The target is protein-L-isoaspartate O-methyltransferase from Bacteroidota.

Target sequence: MKKGDKVLEIGTGSGYQTCILMELGADVYTIERQESLYNRTIQVLPYMGYNPKFFLGDGSKGIPGNAPYDKIIVTAGAPFVPEIMLKQLKIGGVFVIPVGDEKAQKMVTILRVGENDFERIELDTFRFVPLVGDQAW

Starting minibinder sequence: MLRVYPEEDAEPSEEEERSVLRQALALQLILPPEYLERAEEISERVVEKMREAGYVLHGSPIIEDDDIEVRAPYFQVGDDYVAVPIAVLRRR

Backbone model:
Amino acid sequence: MKKGDKVLEIGTGSGYQTCILMELGADVYTIERQESLYNRTIQVLPYMGYNPKFFLGDGSKGIPGNAPYDKIIVTAGAPFVPEIMLKQLKIGGVFVIPVGDEKAQKMVTILRVGENDFERIELDTFRFVPLVGDQAW
Amino acid sequence: MLRVYPEEDAEPSEEEERSVLRQALALQLILPPEYLERAEEISERVVEKMREAGYVLHGSPIIEDDDIEVRAPYFQVGDDYVAVPIAVLRRR
Repeated sequence: MKKGDKVLEIGTGSGYQTCILMELGADVYTIERQESLYNRTIQVLPYMGYNPKFFLGDGSKGIPGNAPYDKIIVTAGAPFVPEIMLKQLKIGGVFVIPVGDEKAQKMVTILRVGENDFERIELDTFRFVPLVGDQAW
Repeated sequence: MLRVYPEEDAEPSEEEERSVLRQALALQLILPPEYLERAEEISERVVEKMREAGYVLHGSPIIEDDDIEVRAPYFQVGDDYVAVPIAVLRRR
């Protein structure tokens, strides 16, 4: 990751990772499904000096209106890599997501190498909390 | 998705520990390797800013797995708690 990278974060949470990304110089777009978490972070992060683009909603389809992104980070597990989010990467962009069922998930890194060309690298097996949204992931 | 915890039960379950470890690993996958020491510095700076902004830090347990070690500060967000890793990653 480099300064100025446009980063999509699926799952804002408390905003801690959002702040880390911004300290590293990223232009962060972050989406949170839980309204209570969203309402807190939009109030607090700006007072801390962090002004990412906040979104409330189902992150399972990414944020196409602000695509493309240099990096996409999904913090919750999914049964498969969502192709709609892969197409939101810039060529040369990197997508990181835990994929699998609840008992055997792998961190999957995907590099977009051309308009319709992607290189998938599976690194290690870990367990993740499943993503909850409008789509069945 | 990060789970929320009651204040008195601020320690994560085994599944939640693994979720925190996966988040830490995901962050490390996009960071340049030379930023490990800077990641810890940056994490401490963000924690301090969060405390100054009124977040309540209820604990910062160390969560370990075979290949990584992560500090996971718990912050109160309204009536909820969210586990957020500090990227202190150590390979064994």

All structures and outcomes below are computed predictions, not measurements.

## Mutant 1

The binder mutations M1L, L27P and K49N lower predicted affinity relative to the template (the best design so far, here the starting one). No reliable pose emerges. Binder K49 originally forms a salt bridge with target E23 and a hydrogen bond with target Y50. Losing that charge or placing proline in the first helix could each be responsible.

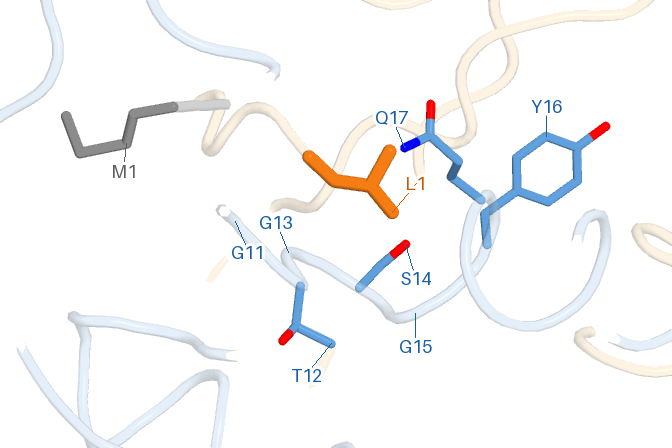
M1L laid onto the template's pose near target G11 to Q17, with the old side chain gray, the new one orange and target residues blue. Throughout, dashed lines are the polar contacts of just the one model drawn; the discussion ignores those that don't recur across predictions.

## Mutant 2

Q23L, S43M, Y55F and V77R are together expected to hurt, and the model cannot place this mutant with confidence. In the template, the hydroxyls of binder S43 and Y55 hydrogen-bond to target Y16 and the target S14 backbone, respectively. Both hydroxyls are removed, a plausible cost, although no mutation is isolated.

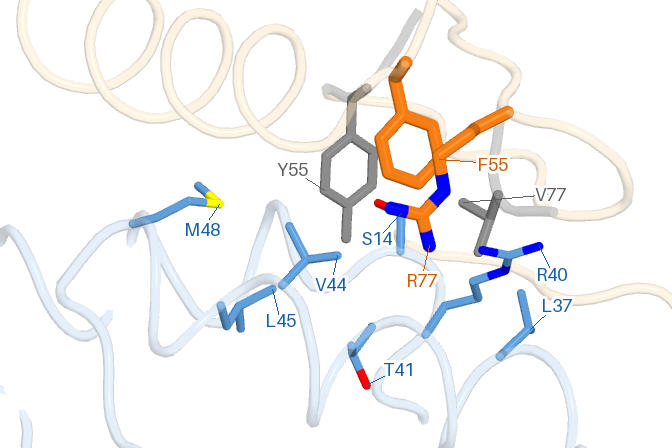
Y55F and V77R laid onto the template's pose, with target S14, L37, R40 and V44.

## Mutant 3

With E14R, V46I and M50Y, predicted affinity is higher, and this mutant becomes the template. In the second helix, isoleucine 46 keeps valine's packing on target Y16, C19 and I20 and adds E23. Tyrosine 50 retains methionine's contact with target M48, reaches V44 and hydrogen-bonds to the S14 and Y16 backbone. Its ring and hydroxyl plausibly suit a site combining nonpolar side chains with accessible backbone. The pose shifts, and binder position 14 still has no stable contact.

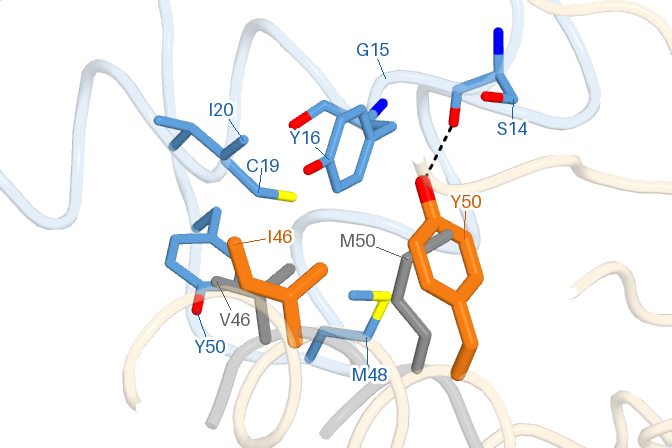
V46I and M50Y with target S14, Y16, C19, I20 and M48.

## Mutant 4

The combination K49S, V84A and R90M is inferior by the score and yields no dependable pose. Serine cannot reproduce binder K49's salt bridge to target E23, and alanine offers less surface than binder V84, which rests on target Y16. Either loss may matter, whereas binder R90 has no persistent contact to lose.

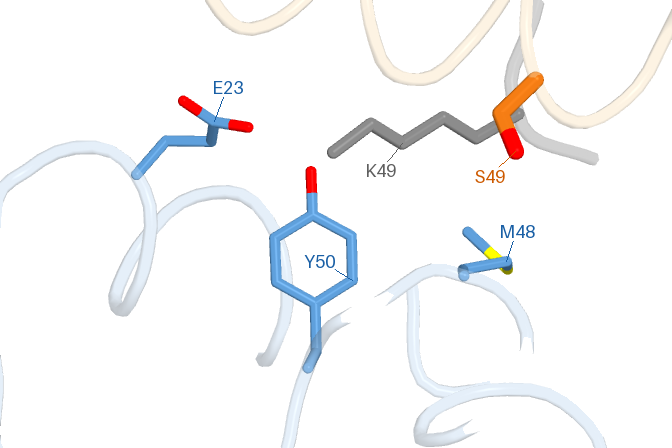
K49S laid onto the template's pose, with target E23, M48 and Y50.

## Mutant 5

R22Y with Y35Q is expected to help, and both are carried forward. Arginine 22, in the first helix, contacts target T75, P98 and Q105. Tyrosine keeps a hydrogen bond to Q105 and spreads across T75, A76, G77, P98 and F128, suggesting that a flat ring fits this loop-lined surface. In the shifted pose, binder position 35 trades packing on target I20 and L24 for a hydrogen bond to the target M1 backbone.

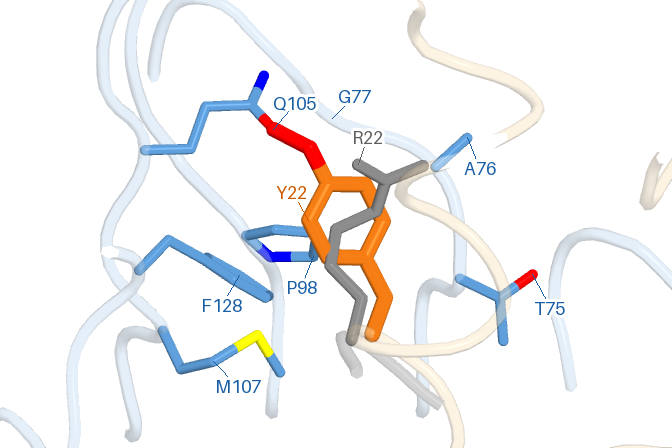
R22Y with target T75, A76, G77, P98, Q105 and F128.

## Mutant 6

A53L, D65A and D67N leave predicted affinity about the same, so the template stands. Leucine 53 extends alanine's contact with target Y47 to M48, and alanine 65 newly meets target F126. These gains may be offset as the pose moves and binder Y50 loses its hydrogen bond to the target Y16 backbone.

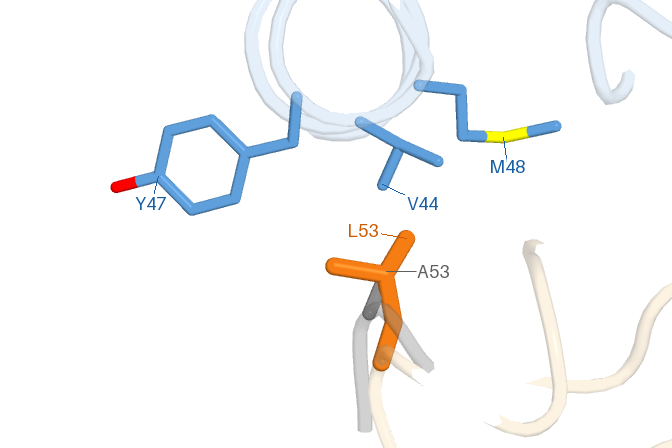
A53L with target V44, Y47 and M48.

## Mutant 7

V77G and R91W are expected to make little difference and are not retained. Glycine gives up binder V77's packing on target R40, while tryptophan brings the previously unengaged position 91 against target P130. The two may cancel, or both contacts may be peripheral.

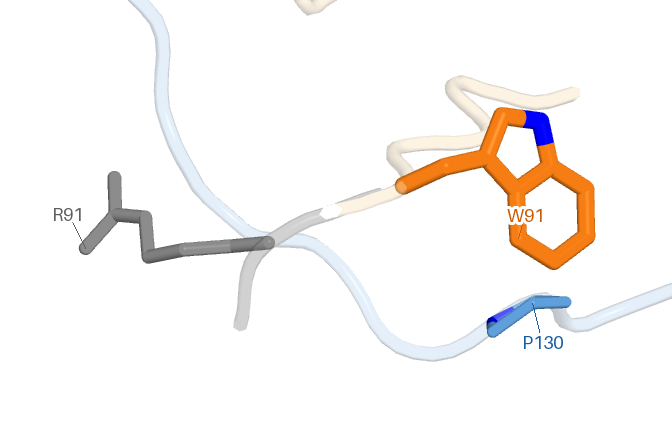
R91W beside target P130, with the old binder laid onto the new pose.

## Mutant 8

The mutant carrying E11Q, I30F and E52D is comparable by the score, and the template is kept. Phenylalanine 30 adds target L21 and V96 to isoleucine's contacts with K71 and I73, and the backbone of aspartate 52 hydrogen-bonds to target Y47. Binder position 11 stays unengaged. The added contacts bring no evident gain.

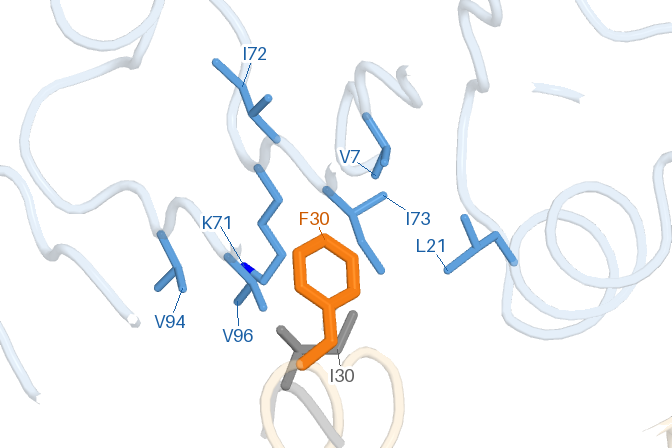
I30F with target L21, K71, I73 and V96.

## Mutant 9

Predicted affinity is lower with P32Y and Y50R. Arginine 50 preserves the hydrogen bond to the target S14 backbone and the contact with M48, but loses tyrosine's links to Y16 and V44. A flexible, charged chain probably fills this largely nonpolar site less well. Binder position 32 only grazes the target's N-terminus, before and after.

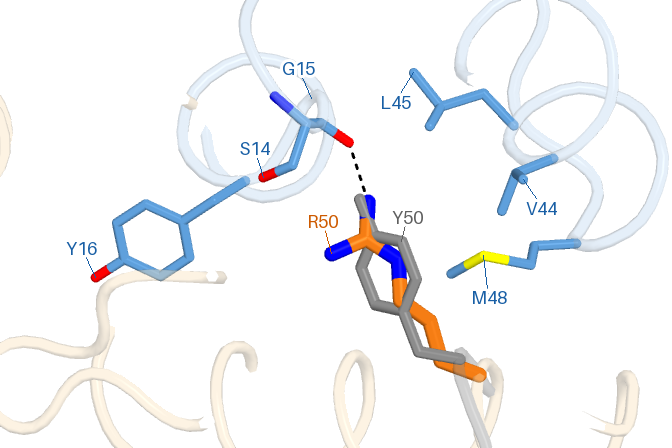
Y50R with target S14, Y16, V44 and M48.

## Mutant 10

L25F, P32Y and D65N are expected to be neutral and are not adopted. Phenylalanine 25 stays on target M107 while exchanging F128 for F126, and tyrosine 32 now lies against target M1. Asparagine 65 only brushes target F126. That P32Y is tolerated here points toward Y50R as the liability in mutant 9.

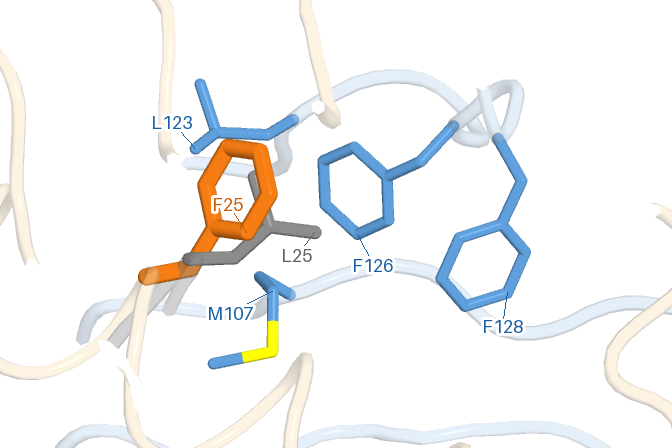
L25F with target M107, F126 and F128.

## Mutant 11

L29H, D66L and V77W give essentially unchanged predicted affinity, leaving the template in place. Histidine 29 keeps leucine's contact with target V96, swaps M107 for L123 and hydrogen-bonds to T109, so this site appears to accept a polar group. Tryptophan 77 extends from target R40 to V44 without evident benefit, and binder position 66 remains unengaged.

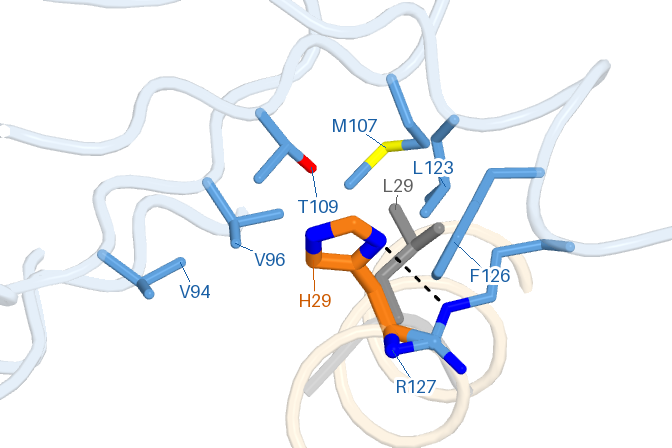
L29H with target V96, M107, T109 and L123.

## Mutant 12

E17I, L25E and V77R produce a design that is superior by the score and becomes the template. The contacts do not explain this. Binder position 17 has no stable partner, glutamate 25 keeps target M107 but loses F128, and arginine 77 leaves target R40 and merely skims V44. The pose shifts, and binder Y22 loses its hydrogen bond to target Q105. V77R, also present in mutant 2, is evidently not harmful in every setting.

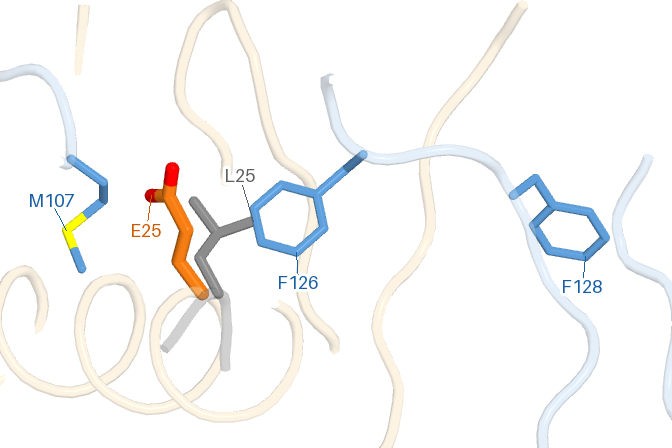
L25E with target M107, F126 and F128.

## Mutant 13

Predicted affinity is higher with E11P, Q28R, I42A and A53L, and all four enter the template. Binder position 28 moves from target F126 to F128, where arginine may benefit from lying against an aromatic ring. Alanine 42 retains target E23 but gives up I20 and L24, and position 11 remains unengaged. Leucine 53 again adds target M48, but it does so in the neutral mutant 6 too, so the source of the gain is unresolved.

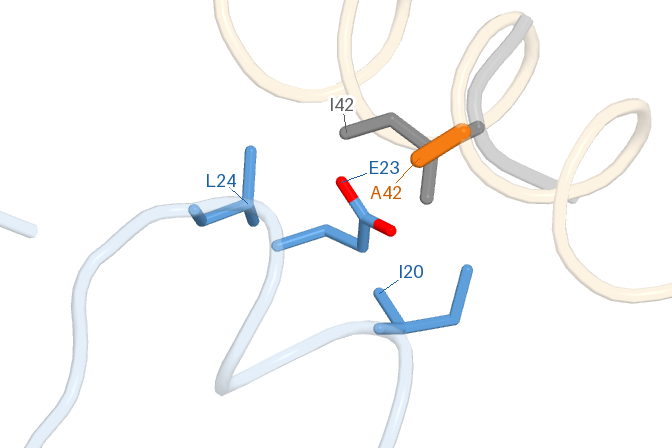
I42A with target I20, E23 and L24.

## Mutant 14

L27I, Y50N and D79R are expected to hurt severely. Asparagine 50 keeps only target M48, losing tyrosine's contact with V44 and hydrogen bond to the S14 backbone, probably because it is too short. Arginine 79 loses aspartate's backbone hydrogen bond to target R40 and may be repelled by that residue. Isoleucine 27 adds target Q17, but the displaced binder also loses S43's packing on target Y16.

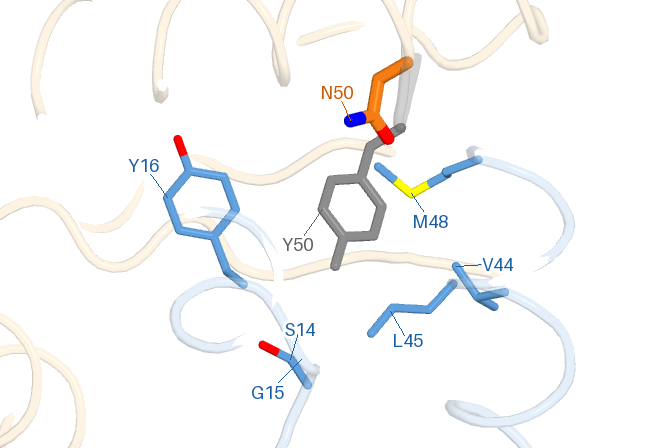
Y50N with target S14, Y16, V44 and M48.

## Mutant 15

By the score, L29E, D67N and D80M are on a par with the template, which is retained. Glutamate 29 keeps target M107, exchanges L123 for V96 and, like histidine earlier, hydrogen-bonds to T109. Previously unengaged, position 67 now hydrogen-bonds to the target Q105 backbone, and methionine 80 rests on target R40 as aspartate does. The new hydrogen bonds may only repay the cost of displacing water.

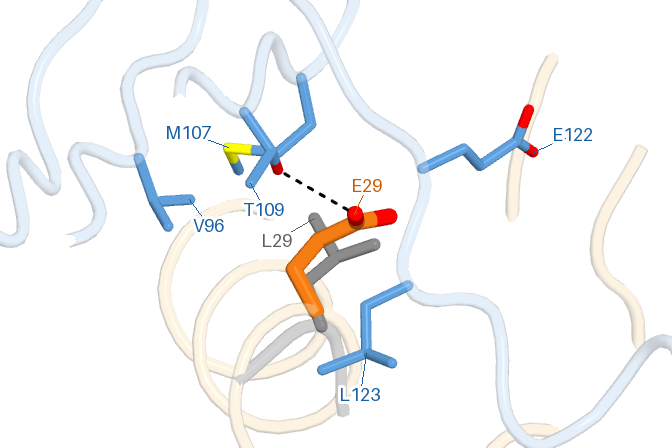
L29E with target V96, M107, T109 and L123.

## Mutant 16

R18L, R28L, A39L and V88I have little net effect on predicted affinity and are not kept. Leucine 18 loses arginine's hydrogen bond to the target E102 backbone, and isoleucine 88 loosens its contact with target F128. Leucine 28 still covers F128, and leucine 39 settles onto target I20. Binder Y50 loses target S14 and V44 while binder K49 regains its salt bridge to target E23, so gains and losses may balance.

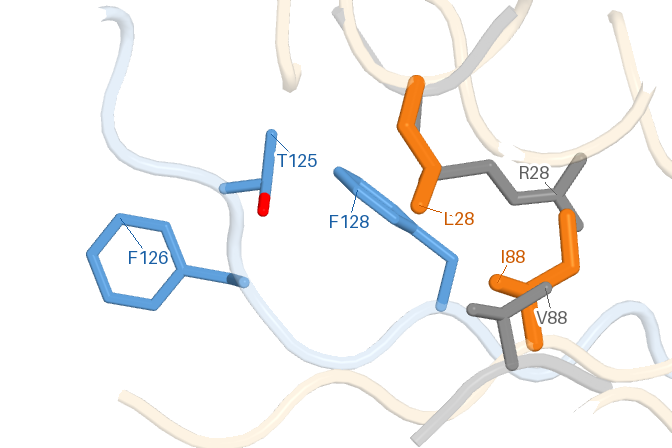
R28L and V88I with target T125, F126 and F128.

## Mutant 17

The set A83W, V84L and R90D is inferior by the score. Tryptophan 83, like alanine, hardly reaches the target, and leucine 84 keeps valine's contact with target Y16. Aspartate 90 loses only glancing contacts with target R127 and F128. The pose shifts, but the contacts offer no clear explanation.

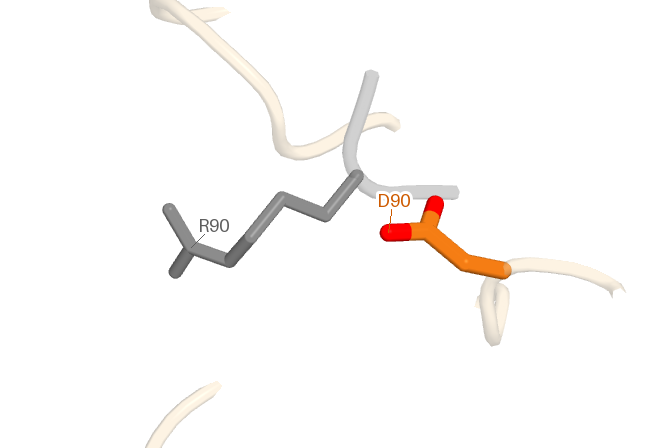
R90D with the old binder laid onto the new pose and no target residue close enough to draw.

## Mutant 18

R38K, E40M and V82S lower predicted affinity. Lysine 38 stays on target L24, and methionine 40 loses a marginal contact with target L131. Serine 82 gives up valine's packing on target S14. In the altered pose, binder I46, V84 and P85 all lose target Y16, suggesting that the small polar serine may loosen the cluster around that ring.

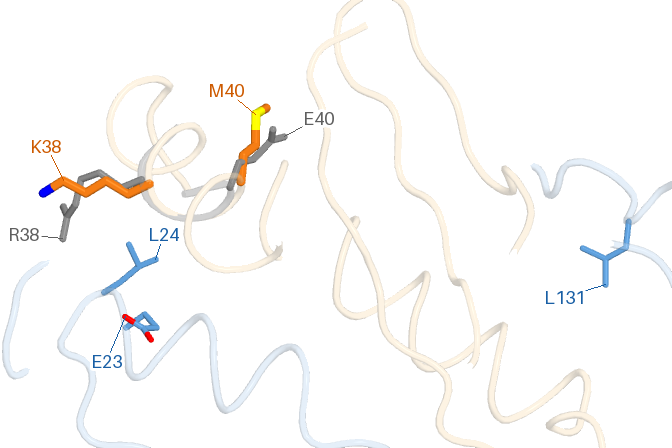
R38K and E40M with target E23, L24 and L131.

## Mutant 19

With A26F, P33E and V84D, predicted affinity is much lower. Phenylalanine 26 presses on target I73 and V96, which alanine only grazes, and may crowd binder I30, which loses I73. Aspartate 84 stays against target Y16 and adds a hydrogen bond, but partly burying a charge there may be costly. The pose shifts, binder S43 no longer packs on Y16, and position 33 remains unengaged.

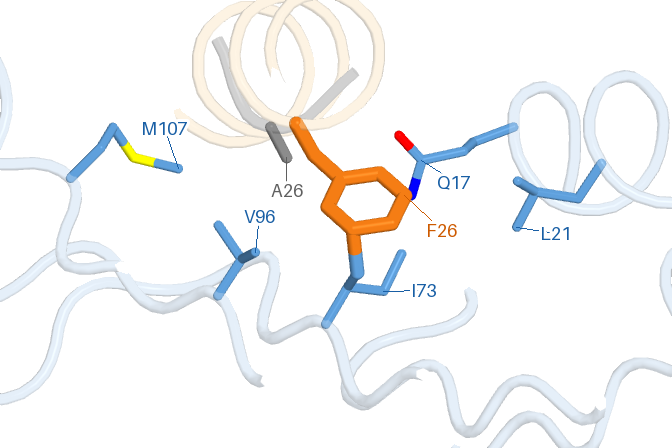
A26F with target Q17, L21, I73, V96 and M107.

## Final design and target preferences

The best design is mutant 13, which accumulates the mutations of mutants 3, 5, 12 and 13. It has a confidently modelled interface and far higher predicted affinity than the start.

Final sequence: MLRVYPEEDAPPSREEIRSVLYQAEALRLILPPEQLERAEEASERIVEKYRELGYVLHGSPIIEDDDIEVRAPYFQRGDDYVAVPIAVLRRR

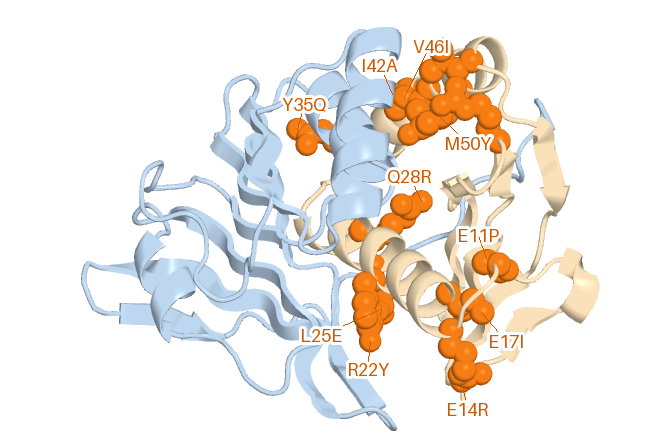
The final complex, with the target pale blue, the binder pale orange and side chains that differ from the start as orange spheres.

The predictions favor close packing around target Y16 and the neighboring helical surface. Binder I46 supplies a branched hydrophobe against target Y16, C19 and I20, while binder S43 hydrogen-bonds to Y16. Binder Y50 provides a ring against target V44 and M48 and a hydroxyl for the S14 backbone. Compact nonpolar residues at binder positions 82, 84 and 85 complete this patch. At its edge, positive side chains at binder 45 and 49 suit the acidic target E23, and binder L53 covers target Y47 and M48.

On the first helix, the predictions favor tyrosine at position 22, against target T75, A76, P98 and Q105, and a hydrophobe at position 30, against target I73. Binder positions 25, 28 and 29, near target M107 and F128, appear to accept both polar and nonpolar side chains, and position 77 is similarly permissive.

The changes to avoid are replacing binder Y50, K49 or V84, since every such mutant scores lower. Proline within the first helix, a bulky ring at position 26 and serine at position 82 also warrant caution. Because mutations always come in groups, these preferences are inferences, and added contacts alone often leave predicted affinity unchanged.